Side-chain changes in a nanobody against 5-carboxymethyl-2-hydroxymuconate isomerase

The target is 5-carboxymethyl-2-hydroxymuconate isomerase from Streptomycetaceae: MPHTTVEYSGTLAEALDRPAFGKALHEALVTVAGGRADGCKTRFVRHDDLYIADGSPDRAMVHVEIALLSGRTPEVKRALTEAVLAALRENTAPTPRLEVQFSVDLRDLDRESYARHEEPRTAS

The starting binder is a nanobody (VHH) of 122 residues: QVQLVESGGGLVQAGGSLRLSCAASGRGFSDYSFGWFRQAPGKERDIVAAIFASTNVAYYADSVKGRFTISRDNAKNTVYLQMNSLKPEDTAVYYCNATRIDDETGLQYDSWGQGTQVTVSS

Computed backbone of the complex, before any changes:
């Protein structure tokens, strides 16, 4: 049930392999954090109107925010953010004309108030 | 799905080394991501290291970085954890985990080994 938002500079649209990163991200969520693959939901959000640091047009960013149900140890959380950061860098082609800032953040979802429901597919 | 058998645990002096093995049987070894986890007495089971199917990138908990190395040998269907410069706080039961997500169905397959004891004496 992890919810992940990947915000990225539009100048990186060709460099960031979103399907490959999504797969690697979900592998990390499952293997490191014990998430369930069928509950992983990742959304990619393109931004074309950005001001980064000094505002230079040579600056770009990718920021990943992972929301997990609470209860993991700080060690697991750190391992997860480091794994996802490496997967992000692995799935972003070099951009020699851009200075790219990559970041991954993790926040807890409140386990006591989180609600979910799934409508299974019934037609083939 | 795979079945996992850990080996290589034991008693070792502080500063020593051990190599844990996780032998996998079954099909599709290269499609699995693997993790080593450990559980010390009175503690929760925590991640130690992981290696991912799609990237083959390895990850380490801060407490083991520079000392432990995870690796996989696809020819032998085996994952290893090389543990160097062992400390008493590394004493735990070590578990191997394998996970795979089927690209066509989205189904998740998880397997755990039975664990192997590592005891580091001071």
């Amino acid at each position: 049930m992890p919810h992940t938002t990947v915000e990225y500079s539009g100048t990186l649209a060709e460099a960031l392999d979103r399907p490959a990163f999504g797969k690697a991200l979900h592998e990390a969520l499952v293997t490191v954090a014990g998430g369930r693959a069928d509950g992983c939901k990742t959304r990619f959000v393109r931004h074309d109107d950005l001001y980064i640091a000094d505002g230079s047009p040579d600056r770009a960013m990718v920021h990943v925010e992972i929301a997990l149900l609470s209860g993991r140890t700080p060690e697991v959380k750190r391992a997860l953010t480091e794994a996802v950061l490496a997967a992000l860098r692995e799935n972003t082609a070099p951009t020699p004309r851009l200075e790219v800032q990559f970041s991954v953040d993790l926040r807890d979802l409140d386990r006591e108030s989180y609600a979910r429901h799934e409508e299974p597919r019934t037609a083939s | 799905q795979v079945q996992l058998v850990e080996s290589g645990g034991g008693l070792v002096q502080a500063g020593g080394s051990l190599r844990l093995s996780c032998a996998a049987s079954g099909r599709g070894f290269s499609d699995y991501s693997f993790g080593w986890f450990r559980q010390a007495p009175g503690k929760e089971r925590d991640i130690v290291a992981a290696i991912f199917a799609s990237t083959n990138v390895a990850y380490y908990a801060d407490s083991v970085k520079g000392r432990f190395t995870i690796s996989r040998d696809n020819a032998k269907n085996t994952v290893y954890l090389q543990m160097n410069s062992l400390k008493p706080e590394d004493t735990a039961v070590y578990y191997c985990n394998a996970t795979r997500i089927d690209d066509e169905t989205g189904l998740q397959y998880d397997s755990w080994g039975q664990g192997t004891q590592v005891t580091v004496s001071s």

Residues are numbered sequentially along each chain, not by an antibody scheme. All structures and binding outcomes here are computed predictions, not measurements.

The site on the target is largely helical. One stretch runs from Lys23 to Val32 and on through a short loop to Ala37 and Asp38; another runs from about Thr73 to Glu90. Both mix alanines and valines with charged residues. The binder's CDR2 loop spans the two stretches, its CDR3 loop lies along the first, and its framework meets the second. Each trial makes a change to the baseline, meaning the best design so far, and is judged against it.

Trial 1. Computed for methionine in place of Asn56, in the binder's CDR2: weaker binding to the target. Asn56 has no consistent partner on the target in the starting design, and the methionine variant cannot be placed on the target with confidence. The contacts therefore do not explain the loss, and the baseline keeps its asparagine.

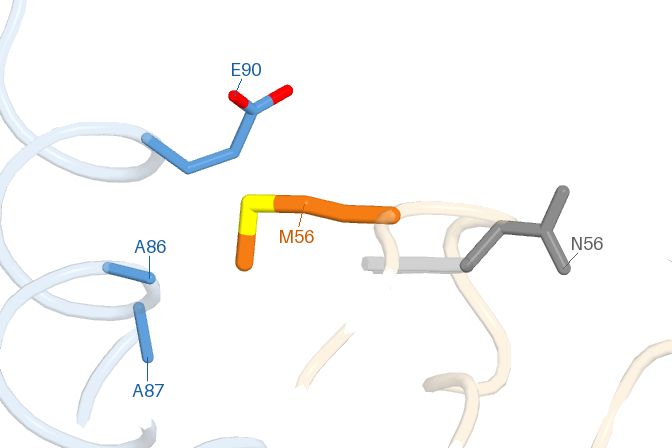
Methionine (orange) in place of the binder's Asn56 (gray), with target residues Ala86, Ala87 and Glu90 in blue. The close-ups each come from a single predicted structure, whose polar contacts are dashed; the description keeps to bonds found in a majority of the models.

Trial 2. Where tyrosine is put in place of Ser54 in CDR2, the binder's predicted affinity slips. Ser54 hydrogen-bonds to the target's Glu27 through both its backbone and its side chain, whereas the variant has no reliably modelled binding position. Tyrosine also carries a hydroxyl, but at the far end of a large ring, so it probably cannot reproduce serine's short-range bond. Ser54 stays.

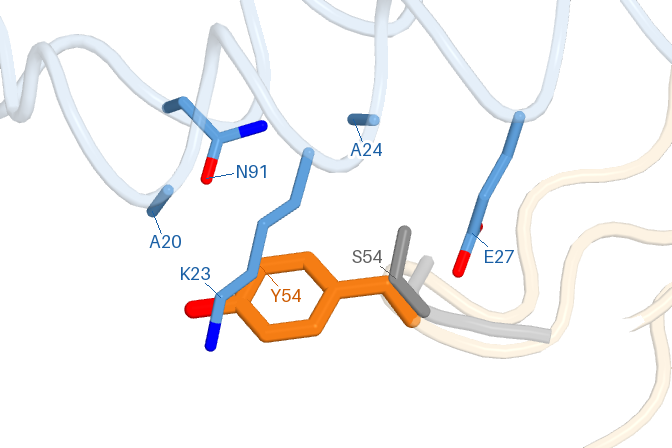
Tyrosine in place of the binder's Ser54, with target residues including Lys23, Ala24 and Glu27.

Trial 3. Introduced into the binder's CDR3, alanine in place of Gln108 is a predicted setback for binding. The glutamine rests against the target's Val30, Arg36 and Ala37 and hydrogen-bonds to the target backbone at Gly35 and Ala37. With alanine, the arrangement of the complex becomes uncertain. A methyl group has neither glutamine's reach nor its amide, which plausibly accounts for the loss, and the change is dropped.

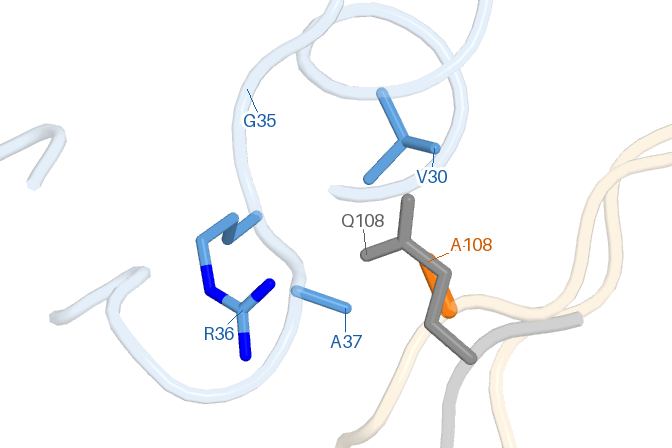
Alanine in place of the binder's Gln108, with target residues Val30, Gly35, Arg36 and Ala37.

Trial 4. With phenylalanine in place of the binder's own Gly35, in CDR1, modelled binding to the target drops. The glycine only grazes the target's Thr31, and no trustworthy complex emerges for the variant. A light contact at a glycine need not mean that there is room to fill: an aromatic ring here may crowd the target or neighbouring binder residues. The baseline is unchanged.

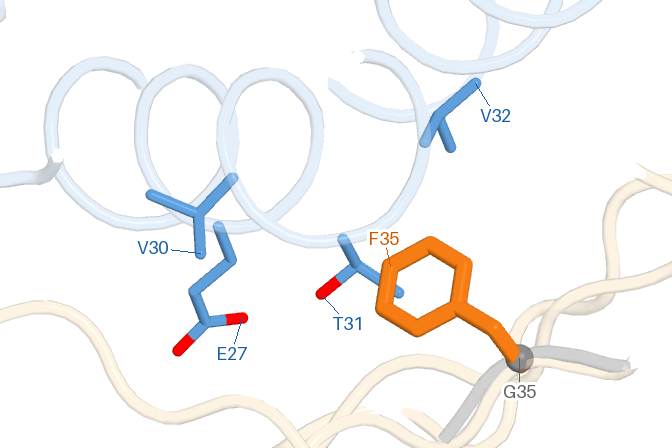
Phenylalanine in place of the binder's Gly35, laid onto the baseline's pose, with target residues Glu27, Val30, Thr31 and Val32.

Trial 5. The model says that glutamine in place of Asp103, in the binder's CDR3, leaves the interface about as strong as before. The aspartate's salt bridge with the target's Lys23 gives way to simple packing against that lysine, and the binder's Ile101 picks up a contact with the target's Val30. Either the charge pair contributes little or the new packing makes up for it. With no clear gain, Asp103 is retained.

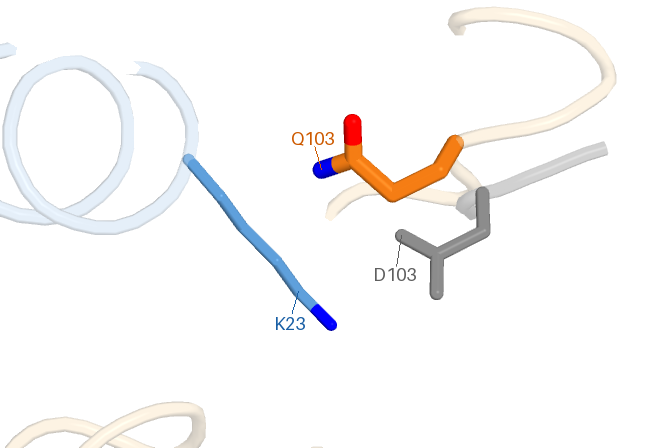
Glutamine in place of the binder's Asp103, with the target's Lys23.

Trial 6. Computed for threonine in place of Ala50, in the binder's CDR2: weaker binding. Ala50 lies just within reach of the target's Thr31 and Val32, while the variant's placement is too uncertain for its contacts to be read. Threonine adds a branch and a hydroxyl close to the backbone, and this spot may lack either the space or a hydrogen-bond partner. Alanine remains.

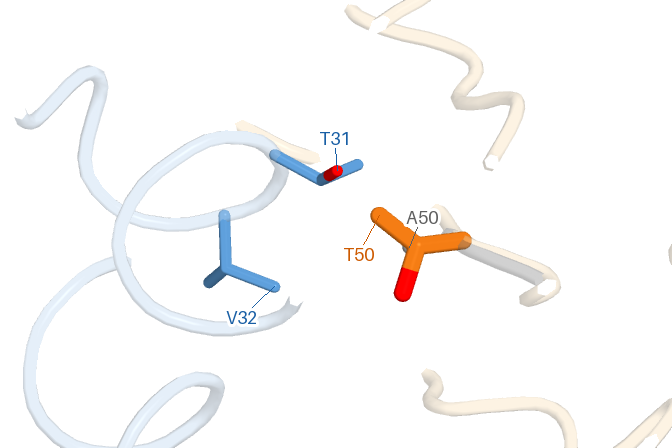
Threonine in place of the binder's Ala50, laid onto the baseline's pose, with target residues Thr31 and Val32.

Trial 7. Where histidine is put in place of Ser54, the binder's expected affinity falls. The baseline has serine's hydrogen bonds to the target's Glu27, but the histidine variant, like the tyrosine one, settles into no convincing complex. Both rings can donate a hydrogen bond, so the shared outcome suggests that size and geometry matter at this CDR2 position. Serine is kept.

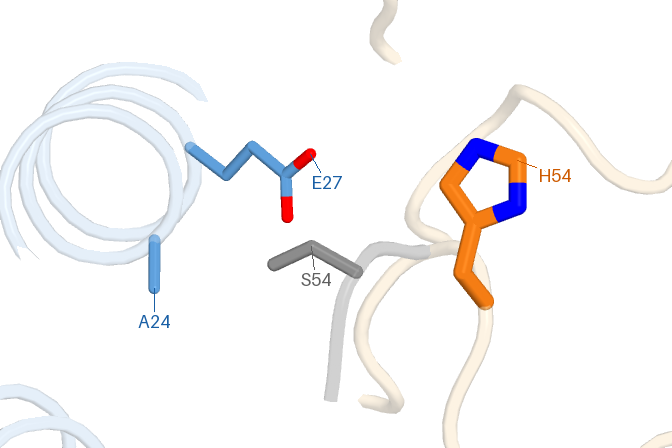
Histidine in place of the binder's Ser54, laid onto the baseline's pose, with target residues Ala24 and Glu27.

Trial 8. Introduced into the binder's CDR2, isoleucine in place of Thr55 is a large improvement in predicted binding. Threonine only brushes the target's Ala24, Glu90 and Asn91, whereas isoleucine nestles against Ala24, Ala83, Ala86 and Ala87. These alanines form a nonpolar patch across both helical stretches, which a larger, purely hydrocarbon side chain probably covers better. In the binder's framework, Asp46 and Ile47 gain contact with the target's Glu75, and Ile47 also with its Ala79, while the binder's Phe52 loses touch with the target's Ala28. This variant becomes the baseline.

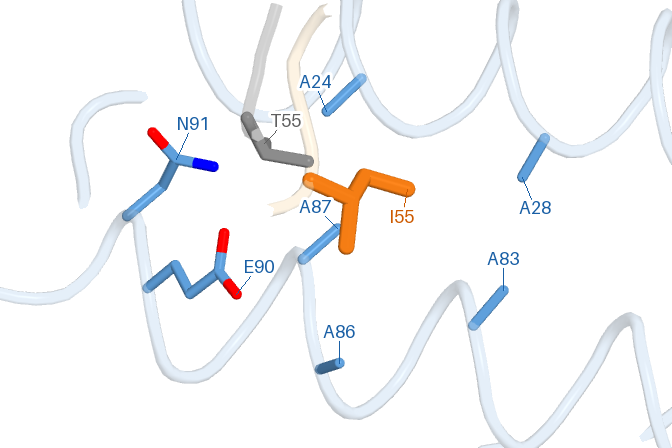
Isoleucine in place of the binder's Thr55, with target residues including Ala24, Ala83, Ala86 and Ala87.

Trial 9. With tyrosine in place of Gly106, in the binder's CDR3, modelled binding rises. Glycine scarcely reaches the target's Ala37. Tyrosine lies against both Ala37 and Asp38 and hydrogen-bonds to the target's His26, so the gain likely comes from pairing a broad packing surface with a polar tip that finds a partner. Tyr106 is carried forward along with Ile55.

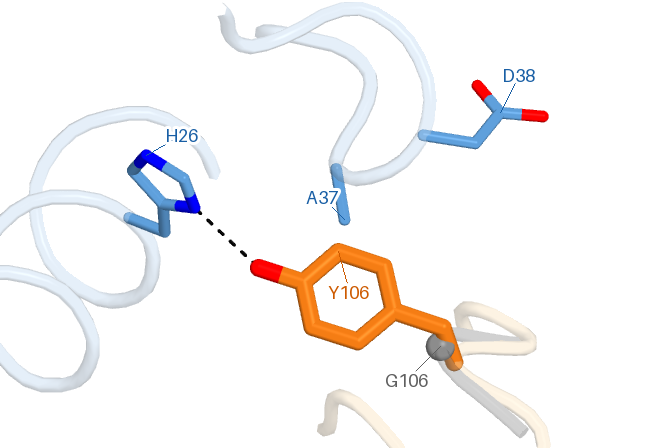
Tyrosine in place of the binder's Gly106, with target residues His26, Ala37 and Asp38.

Trial 10. The model says that threonine in place of Ile55, which restores the binder's starting residue, greatly weakens the interface. Packing against the target's Ala24, Ala83, Ala86 and Ala87 dwindles to glancing contact with Ala24 and Glu90. The binder's neighbouring Asn56 also loses the backbone hydrogen bond and packing that it makes with the target's Glu90 in the baseline. New contacts, from the binder's Phe52 and Ser54 to the target's Ala28 and Lys23 respectively, do not compensate. Isoleucine is thus favored with or without Tyr106, and it stays.

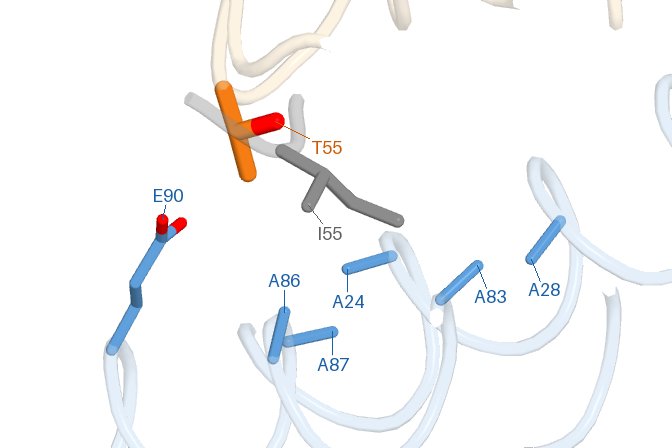
Threonine in place of the binder's Ile55, with target residues including Ala24, Ala83, Ala86, Ala87 and Glu90.

Trial 11. Computed for glutamate in place of the binder's Asp103: essentially unaltered binding. The longer acid keeps the salt bridge with the target's Lys23 and adds packing against it. Together with the glutamine of trial 5, this suggests a tolerant CDR3 position where neither exact length nor charge is decisive. The baseline continues with aspartate.

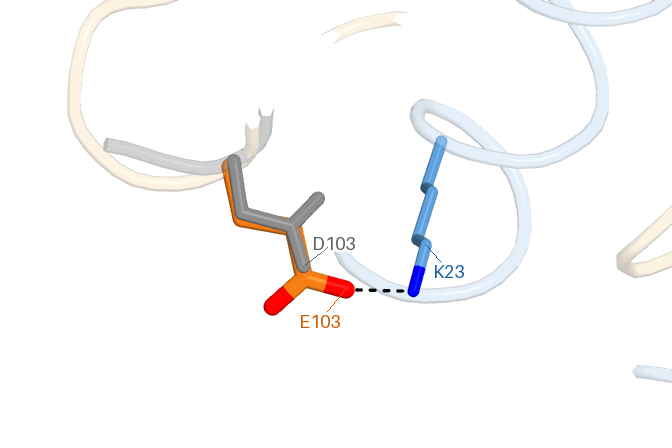
Glutamate in place of the binder's Asp103, with the target's Lys23.

Trial 12. Where isoleucine is put in place of Tyr59 in CDR2, the binder's predicted affinity climbs. In the baseline, tyrosine leans on the target's Ala79 and Glu82; isoleucine keeps both and adds Ala83. Elsewhere, the binder's Ser63 gains hydrogen bonds to the target's Glu75, and its Phe52 regains the target's Ala28, although its Ile55 and Ile101 lose the target's Ala83 and Val30 respectively. A more compact side chain may let this face of the nanobody sit better against the helix. Ile59 joins the baseline.

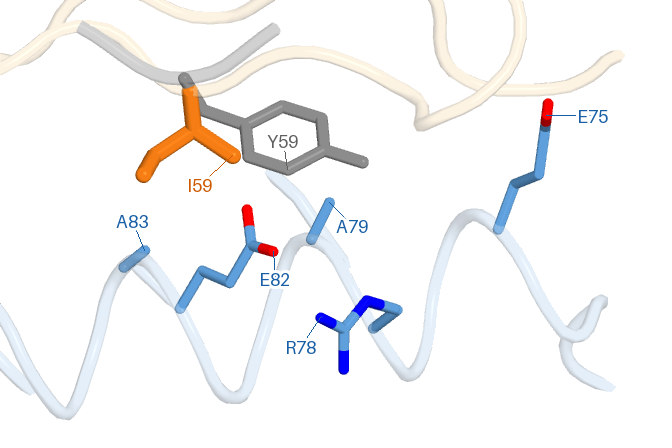
Isoleucine in place of the binder's Tyr59, with target residues including Ala79, Glu82 and Ala83.

Trial 13. Introduced into this binder, glutamate in place of Ile55 is a setback for computed binding. Isoleucine contacts the target's Ala24, Ala86 and Ala87; glutamate keeps Ala24 and Ala87 but trades Ala86 for Glu90. The binder's Ser33 and Ala53 also lose hydrogen bonds to the target's Glu27, though CDR3 gains some packing. Placing a negative charge on a nonpolar patch, beside another acid, is probably costly even when the side chain fits. The change is discarded.

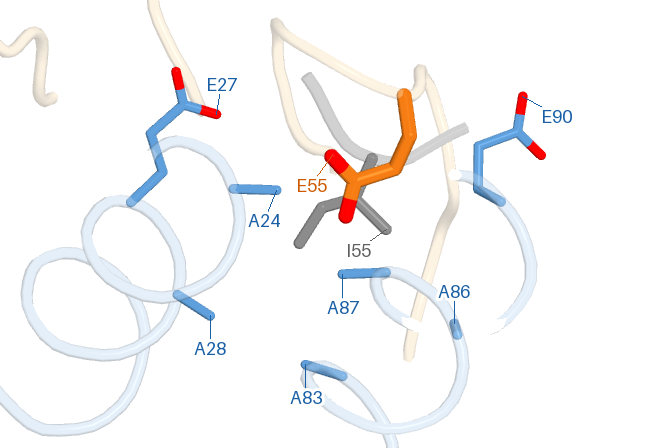
Glutamate in place of the binder's Ile55, with target residues including Ala24, Ala86, Ala87 and Glu90.

Trial 14. With leucine in place of Phe52, in the binder's CDR2, modelled binding holds about steady. Phenylalanine touches the target's Ala28, Thr31, Val32 and Ala83, and leucine retains only Ala28 and Thr31. The binder's Ser33 loses its hydrogen bond to the target's Glu27, while the binder's Ser54, Ile101 and Gln108 gain packing that may offset the losses. An aromatic ring seems dispensable here, but leucine brings no clear advantage, so Phe52 stays.

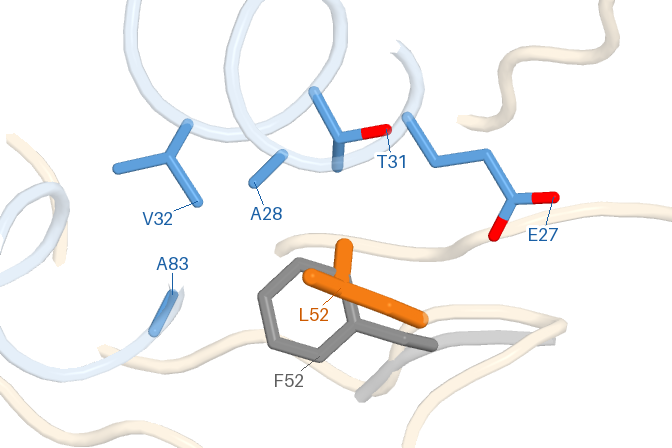
Leucine in place of the binder's Phe52, with target residues including Ala28, Thr31, Val32 and Ala83.

Trial 15. The model says that leucine in place of the binder's Ile59 weakens the interface. Leucine still meets the target's Ala79 and Ala83 but no longer Glu82, and the binder's Phe52 loses the target's Ala28. The two side chains are isomers with similar hydrophobicity, so the difference probably lies in shape, with isoleucine's branch near the backbone fitting this helix better. Ile59 is retained.

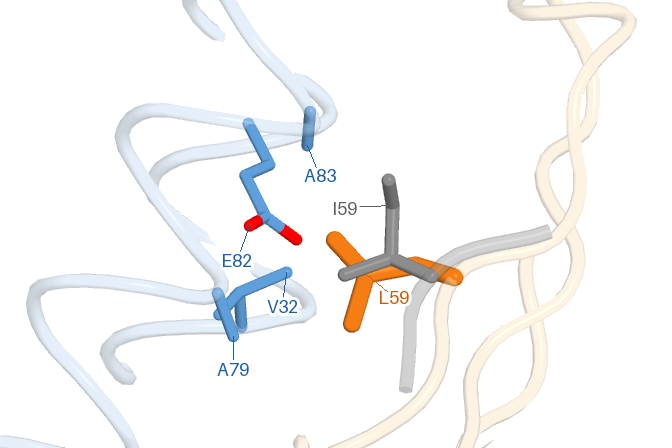
Leucine in place of the binder's Ile59, with target residues Val32, Ala79, Glu82 and Ala83.

The best design overall is the one from trial 12, with isoleucine in place of Thr55, tyrosine in place of Gly106 and isoleucine in place of Tyr59. It is predicted to bind far better than the starting nanobody, and its interface is modelled with confidence.

Its sequence is: QVQLVESGGGLVQAGGSLRLSCAASGRGFSDYSFGWFRQAPGKERDIVAAIFASINVAIYADSVKGRFTISRDNAKNTVYLQMNSLKPEDTAVYYCNATRIDDETYLQYDSWGQGTQVTVSS

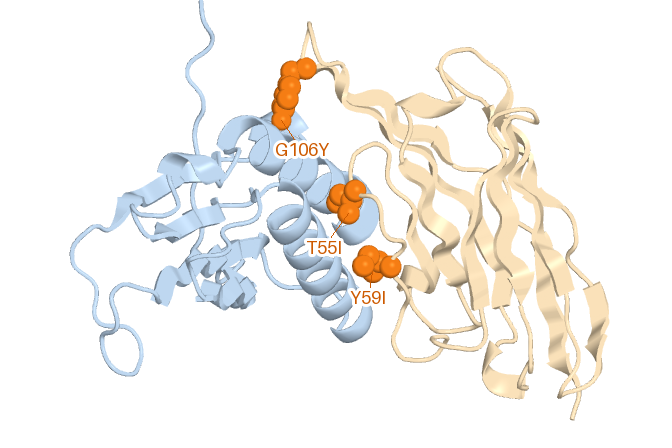
The whole final complex, with the target in pale blue, the binder in pale orange and the changed side chains, Ile55, Ile59 and Tyr106, as orange spheres.

Against this target, the predictions favor above all a nonpolar side chain at binder position 55, where isoleucine covers the target's Ala24, Ala86 and Ala87. They also favor isoleucine at position 59, against the target's Ala79, Glu82 and Ala83, and tyrosine at position 106, reaching the target's His26, Ala37 and Asp38. Among the polar contacts, they favor keeping a small serine at 54 for the target's Glu27 and a long glutamine at 108 for the target backbone at Ala37. There is more freedom at binder position 52, which accepts phenylalanine or leucine, and at 103, which accepts aspartate, glutamate or glutamine.

The binder changes to avoid, on the same predictions, are threonine or glutamate at 55, tyrosine or leucine at 59, bulky rings at 54 and trimming 108 to alanine. Phenylalanine at 35, threonine at 50 and methionine at 56 are also disfavored, at least in the starting design, so extra bulk appears to help only where the target offers a surface that matches it in shape and chemistry.